Designing a minibinder against a DUF3088 domain-containing protein

The binder covers a mixed surface of this Pseudomonadota protein: a polar loop, a short stretch of strand and helices bearing positively charged side chains. It has 88 residues and meets the target with helices 1 and 2. All structures and binding outcomes here are computed, not measured.

Target sequence: MNTPKHPILYLLTTNFSDPEAGPGVYYCPYCIRIEGLLSAFHILRETLKIEYVDFAKPRGTLPDLTGEQNQSCPQLVFPDGDDEISAQWSVSGVGKVRAINNTRHIEAYISNRYGLPLRHP

Starting binder: GLFESEEERAYMKRILREALEELHRIINEMMQRVDEATKGDPELKKRGESFFDKIHNKMNRAADALEDRGDLEEAARLVEEIRRALGV

Predicted complex (target, then binder):
């Protein structure tokens, strides 16, 4: 535990069911915005651990890190605590875990941490 | 409409942005408290999970209305719905 692990980016699979939304299959529009960044800036796949999870809870290992009530996706999880940039947006998870669970904050983190273009206003 | 002048729109946009930031903090504090309070009660835990899913959806929609569309009326309505749901 001497070297911080890569942040873990949790994304919903792009083809999920949600009975409350009605029949058919769906994609998460917020996760898709982050997928767009992964597609445009391939460095992100080299520096983030990407975990695809199903819509139904529990969403993979996410609740073990952030608590059962905080399983929204997209979510960027810092298992070993904040870096110098993430602290401005992150919230507490389990133990020392920090997480960014707001899509616009994830976008801002990515642009700042990796020197990528900013989200156009 | 409800926000006619450019000055009124700028002011209200700032107020709504601050409200969303405050709600974000409150929601995350509540999630931790509910997580603790629902240990050993699977039915109540599932109700919390569903509740916070709906809250996060409204937060996302409010942010998009505010920042992407400039729809201050929709953003204000969603902020008020979130406040009412949280009791704040």
């Amino acid at each position: 535990m001497n070297t911080p692990k890569h942040p873990i980016l949790y994304l919903l699979t792009t083809n999920f069911s949600d009975p409350e939304a009605g029949p058919g299959v769906y994609y998460c529009p917020y996760c898709i915005r982050i997928e767009g960044l992964l597609s445009a800036f391939h460095i992100l796949r080299e520096t983030l651990k990407i975990e695809y999870v199903d819509f139904a809870k529990p969403r993979g290992t996410l609740p073990d890190l952030t608590g059962e009530q905080n399983q929204s996706c997209p979510q960027l999880v810092f298992p070993d605590g904040d870096d110098e940039i993430s602290a401005q947006w992150s919230v507490s998870g389990v133990g020392k875990v920090r997480a960014i669970n707001n899509t616009r904050h994830i976008e801002a983190y990515i642009s700042n941490r990796y020197g990528l273009p900013l989200r156009h206003p | 409409g409800l926000f006619e002048s450019e000055e009124e729109r700028a002011y209200m946009k700032r107020i709504l942005r601050e409200a969303l930031e405050e709600l974000h903090r409150i929601i995350n504090e509540m999630m931790q408290r509910v997580d603790e309070a629902t240990k050993g009660d699977p039915e109540l835990k599932k109700r919390g999970e569903s509740f916070f899913d709906k809250i996060h959806n409204k937060m996302n929609r409010a942010a998009d209305a505010l920042e992407d569309r400039g729809d201050l009326e929709e953003a204000a309505r969603l902020v008020e719905e979130i406040r009412r749901a949280l009791g704040v």

Each mutant is made from the running best, initially the starting binder, and compared with it. Substitutions always refer to the binder.

Does D68E improve predicted binding, or is it a liability?

Prediction: It's a liability. This helix 2 position keeps its salt bridges to target R104 and R119, but binder D64 loses its own to R104. Glutamate has the same charge with an extra methylene, which may upset the spacing of the neighbouring ion pairs.

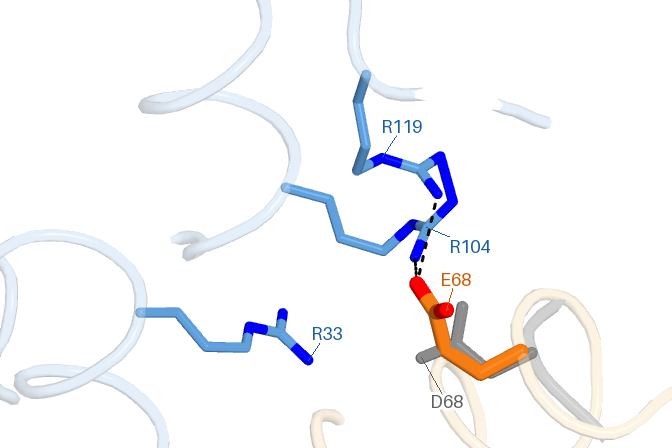
D68E beside target R33, R104 and R119, with the old side chain gray, the new one orange and target residues blue. In every panel, a dashed line is a polar contact in that particular model; the discussion ignores those that don't recur across predictions.

Is the A63Y+D64N mutant expected to bind worse than the running best?

Prediction: Yes, worse. On helix 2, tyrosine rests against target N102 and R104, where alanine only grazed R104. However, neutral N64 trades salt bridges to target R33 and R104 and a hydrogen bond to Y30 for a hydrogen bond to R33. The lost charge is a plausible cause, though neither substitution is tested alone.

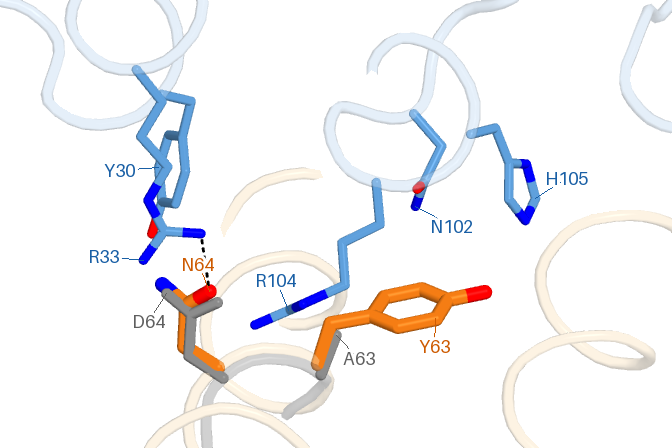
A63Y+D64N with target Y30, R33, N102 and R104.

I'm curious: does M31T+F52R hold the target more firmly in the model?

Prediction: No, far less firmly, and the binder cannot be placed reliably. M31 on helix 1 lay against target Q69 and N70, and F52 on helix 2 against Q69. A short polar residue and a charged one may make a poor substitute for that nonpolar cradle.

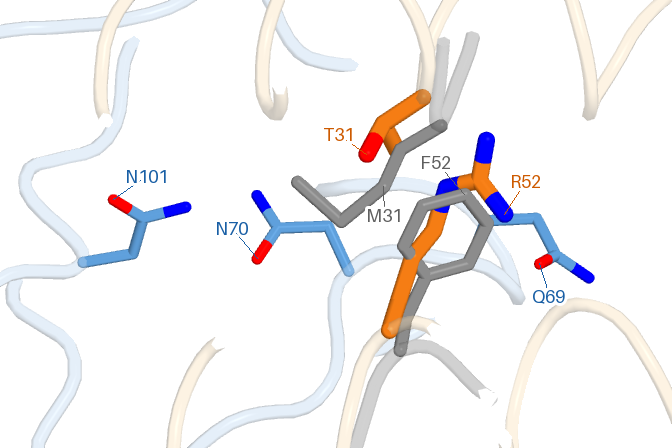
M31T+F52R with target Q69, N70 and N101.

Does R47A+A63Q help predicted binding, or hurt it?

Prediction: It helps, and both substitutions enter the running best. Position 47 on helix 2 makes no lasting target contact in either form. Q63 reaches farther than alanine, hydrogen bonding to target N102 and leaning on R104, with binder D64 still in place. That makes glutamine the likelier contributor, although R47A could act indirectly.

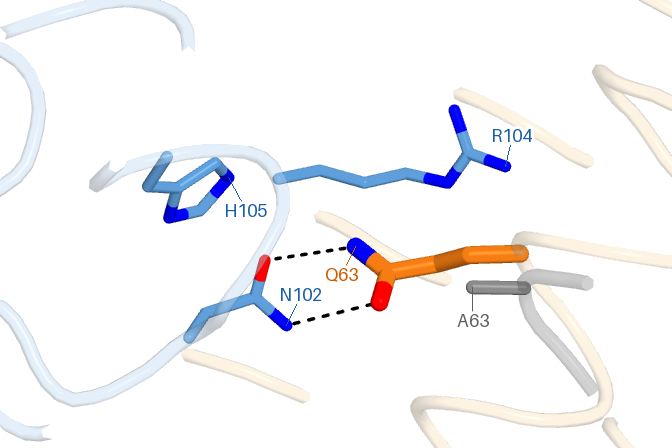
A63Q with target N102, R104 and H105.

Is M31L+V34L+H56R a poorer binder in the model than the running best?

Prediction: Yes, far poorer. On helix 1, both leucines touch target Q69, but position 31 loses N70. On helix 2, R56 still meets target S72 while bringing positive charge close to K57. Binder F52 also loses Q69, and binder E49 loses K57. Altered packing and repulsion could both contribute.

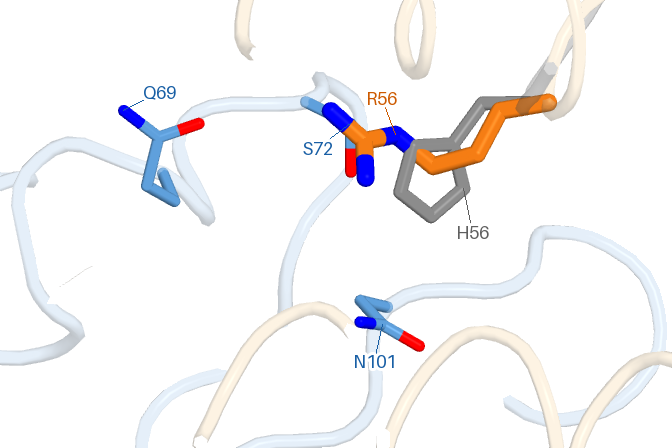
H56R with target Q69, S72 and N101.

Would D64E leave the target more firmly bound, as modelled?

Prediction: No, less firmly. Glutamate contacts and hydrogen bonds to target Y30 and keeps the salt bridge to R33, but gives up the one to R104. Since the charge is unchanged, the shorter aspartate seems better placed to engage both arginines.

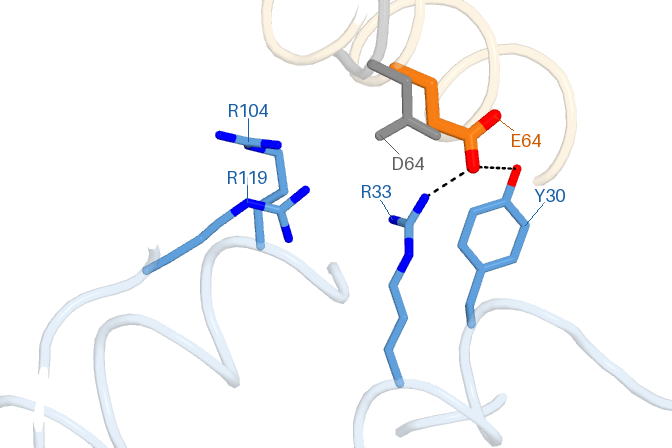
D64E with target Y30, R33, R104 and R119.

Is M31H+G48N a predicted improvement, or a liability?

Prediction: Neither; it's about neutral, and the running best stays. Histidine covers target Q69 and N70 as methionine did, while position 48 on helix 2 still only brushes Q69. Hydrogen bonds appear from binder H24 to target N101 and binder N60 to target T103, without a clear net benefit. Position 31 apparently need not be strictly nonpolar.

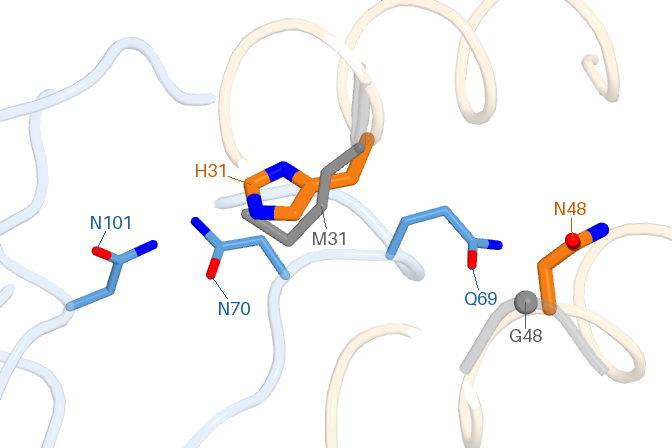
M31H+G48N with target Q69, N70 and N101.

Is the E49W mutant predicted to bind worse than the running best?

Prediction: No, it's far better, and it becomes the running best. The helix 2 glutamate touched target K57 but sat near the like-charged target E68. Tryptophan spreads across target K57, P58 and E68, hydrogen bonds to the E68 backbone and keeps the position's backbone hydrogen bond to Q69. Binder D35 also escapes its unfavourable closeness to target E68. A broad ring and reduced repulsion probably outweigh the salt bridge that binder K45 loses to that residue.

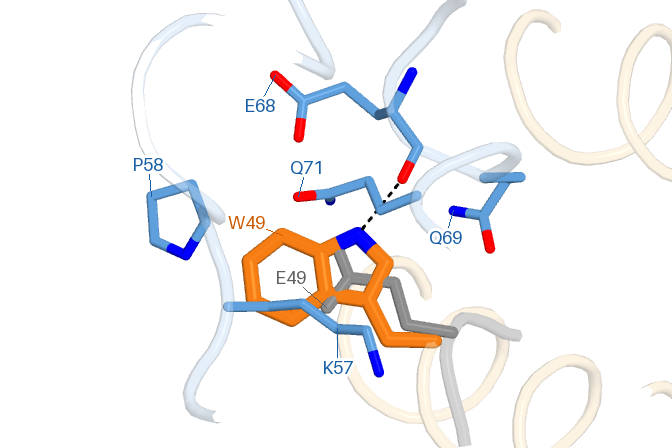
E49W with target K57, P58, E68 and Q69.

What about K54L+E67D: is the computed grip any firmer?

Prediction: No, about as firm, so neither substitution is kept. On helix 2, L54 gives up a salt bridge to target E20, and the shorter D67 scarcely reaches target R104. Binder H24 regains contact with target H105. Neither weakened interaction looks essential, though opposing effects could be cancelling.

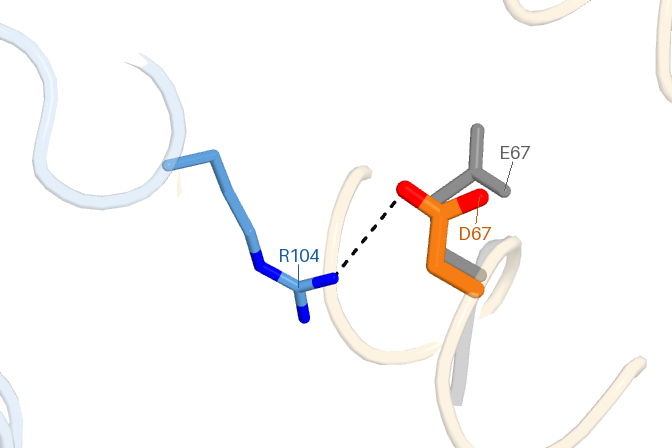
E67D with target R104.

Does N28L+E67F strengthen modelled binding, or weaken it?

Prediction: It weakens it greatly. On helix 1, leucine keeps the contact with target V91 but cannot make asparagine's hydrogen bond to N101. Binder Q32 also loses its hydrogen bond to the target S92 backbone. F67 still lies against target R104, now without a complementary charge. Either substitution could be responsible.

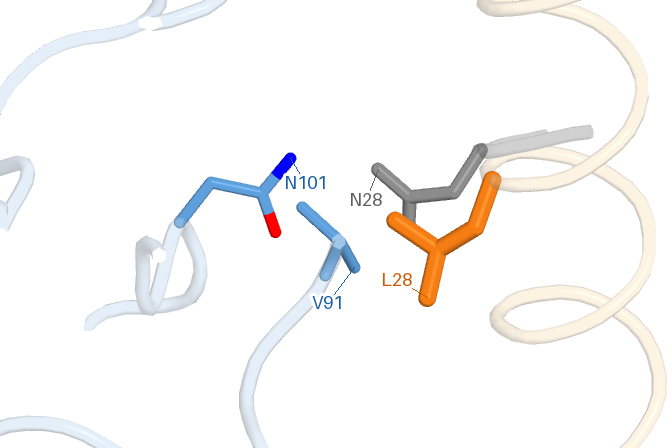
N28L with target V91 and N101.

Does D64E+E67M bind worse than the running best in the model?

Prediction: Yes, far worse. E64 touches and hydrogen bonds to target Y30, but the salt bridges to R33 and R104 are both gone. M67 stays against R104 while removing a nearby negative charge. D64E was already unfavourable alone in an earlier design, and methionine may compound the problem.

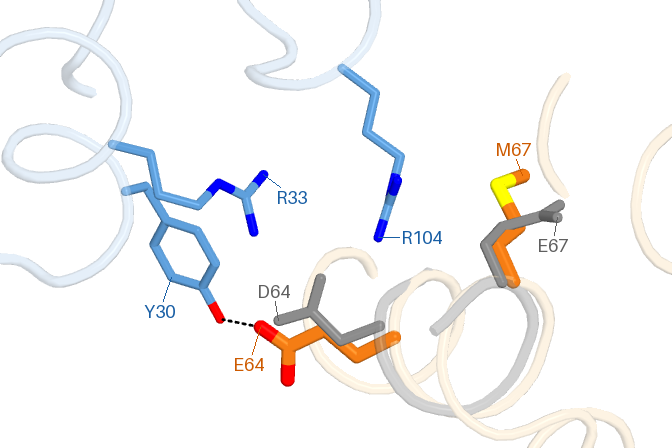
D64E+E67M with target Y30, R33 and R104.

I'd like to know whether D64F+E67Q gives a firmer predicted hold.

Prediction: No, a far weaker one, with no trustworthy bound arrangement. Both acids, which faced target R33 or R104, become neutral, and phenylalanine cannot make aspartate's hydrogen bond to target Y30. A poorer charge match is a reasonable guess, but the new contacts are unknown.

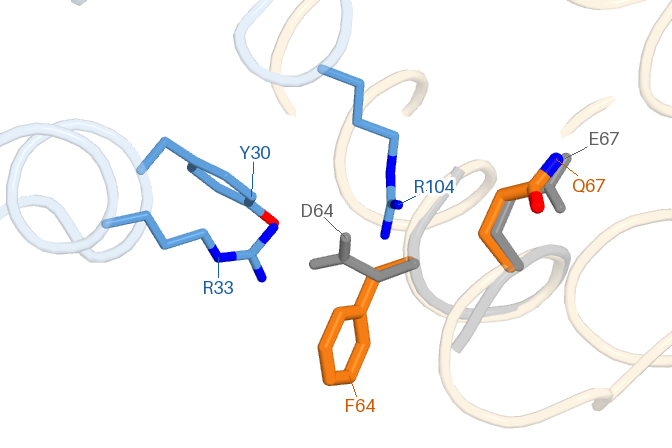
D64F+E67Q laid onto the earlier design's pose, with target Y30, R33 and R104.

Is N60V an asset or a liability for predicted binding?

Prediction: Neither; it's roughly neutral and is not kept. This helix 2 valine touches target T103 as well as Y30, which asparagine already met. Binder D53 gains a salt bridge to target R59 and binder N57 reaches Y30, but binder D64 loses its hydrogen bond to Y30. The gains and the loss may balance.

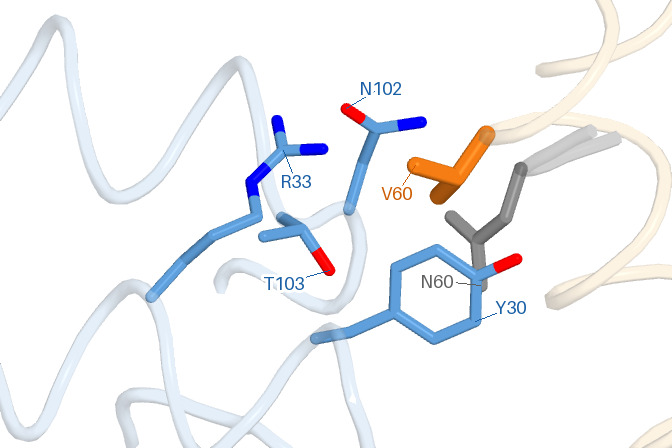
N60V with target Y30, R33, N102 and T103.

Is V34T+I55V+H56K expected to be a worse binder than the running best?

Prediction: No, it's better, and all three substitutions are carried forward. T34 touches target Q69 as valine did, and position 55 on helix 2 remains without steady target contact. K56 keeps histidine's contact with target S72 and adds hydrogen bonds to S72 and the N101 backbone. Its slender, flexible side chain is the most visible explanation, though not an isolated one. It also suggests that positive charge at 56 does not by itself explain the earlier mutant containing H56R.

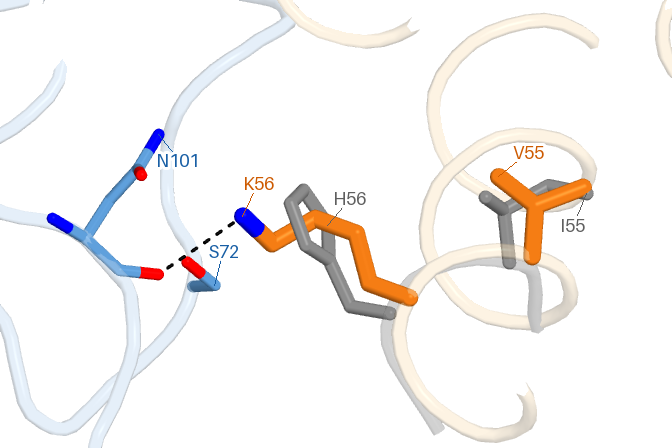
I55V+H56K with target S72 and N101.

Does N28I+D68N leave the target more tightly held in the model?

Prediction: No, far less tightly, and the model cannot settle on a dependable complex. Isoleucine lacks the amide that hydrogen bonded to target N101, and N68 lacks the charge that paired with target R104 and R119. These losses affect separate parts of the interface, and their shares are unknown.

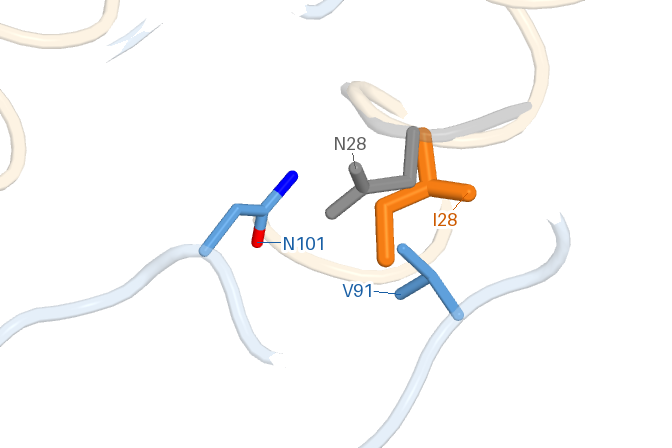
N28I laid onto the earlier design's pose, with target V91 and N101.

Does H24N+D64S+E67H improve computed binding, or set it back?

Prediction: It sets it back. On helix 1, N24 exchanges contact with target H105 for a hydrogen bond to N102. H67 still meets target R104, but little S64 hardly reaches Y30 or R33 and makes no salt bridges. Binder D68 picks up R33, while binder W49 and K56 lose packing against target Q69 and S72, respectively. Losing D64 is a likely factor, consistent with its other replacements.

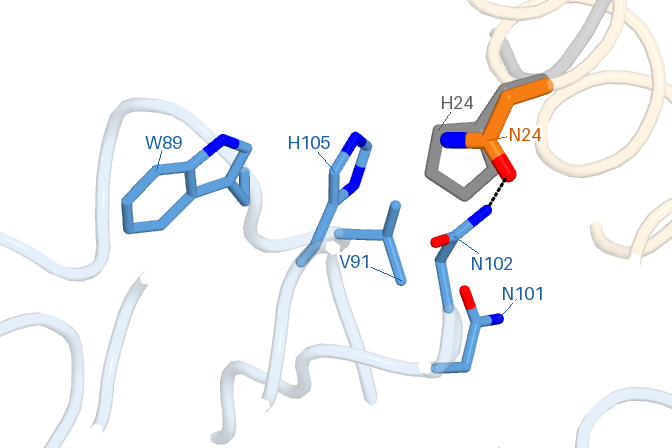
H24N with target N101, N102 and H105.

The best design overall is the starting binder with V34T+R47A+E49W+I55V+H56K+A63Q. It is predicted to bind far better than the start, and its interface is modelled with confidence.

Final binder: GLFESEEERAYMKRILREALEELHRIINEMMQRTDEATKGDPELKKAGWSFFDKVKNKMNRAQDALEDRGDLEEAARLVEEIRRALGV

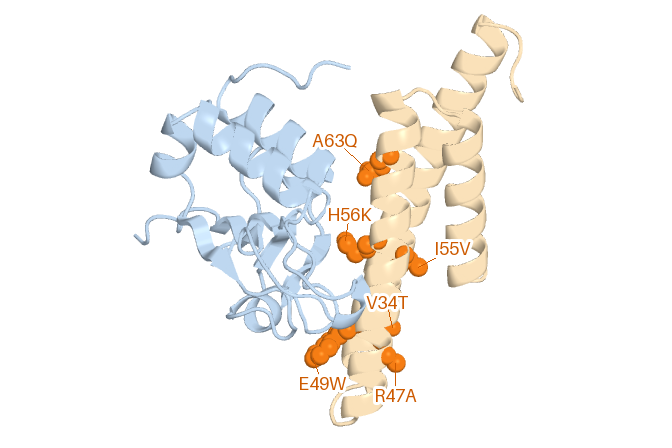
The whole final complex, with the target pale blue, the binder pale orange and side chains that differ from the start as orange spheres.

What does this target want from a binder?

At the basic patch of target R33, R104 and R119, the predictions favor short acids at binder positions 64 and 68. Even glutamate fares worse at either, and every mutant that neutralizes one of them loses ground. Position 67 appears to accept aspartate or glutamate; neutral replacements appear only in poorer mutants with other changes.

Along the target loop around E68 and Q69, the predictions favor tryptophan over an acid at binder 49, the clearest gain from a lone substitution. Binder M31 and F52 cradle Q69, with histidine apparently tolerated at 31, while binder D35 and K45 hydrogen bond to the loop's backbone.

Between these regions, the predictions favor side chains that can reach hydrogen-bond partners: N28 for target N101, K56 for target S72 and the N101 backbone, and Q63 for target N102. That evidence comes from combined substitutions and is less certain. Binder 60 accepts asparagine or valine. The changes to avoid, on these predictions, are lengthening or neutralizing D64 and D68, putting a nonpolar residue at 28, and disrupting the packing around target Q69.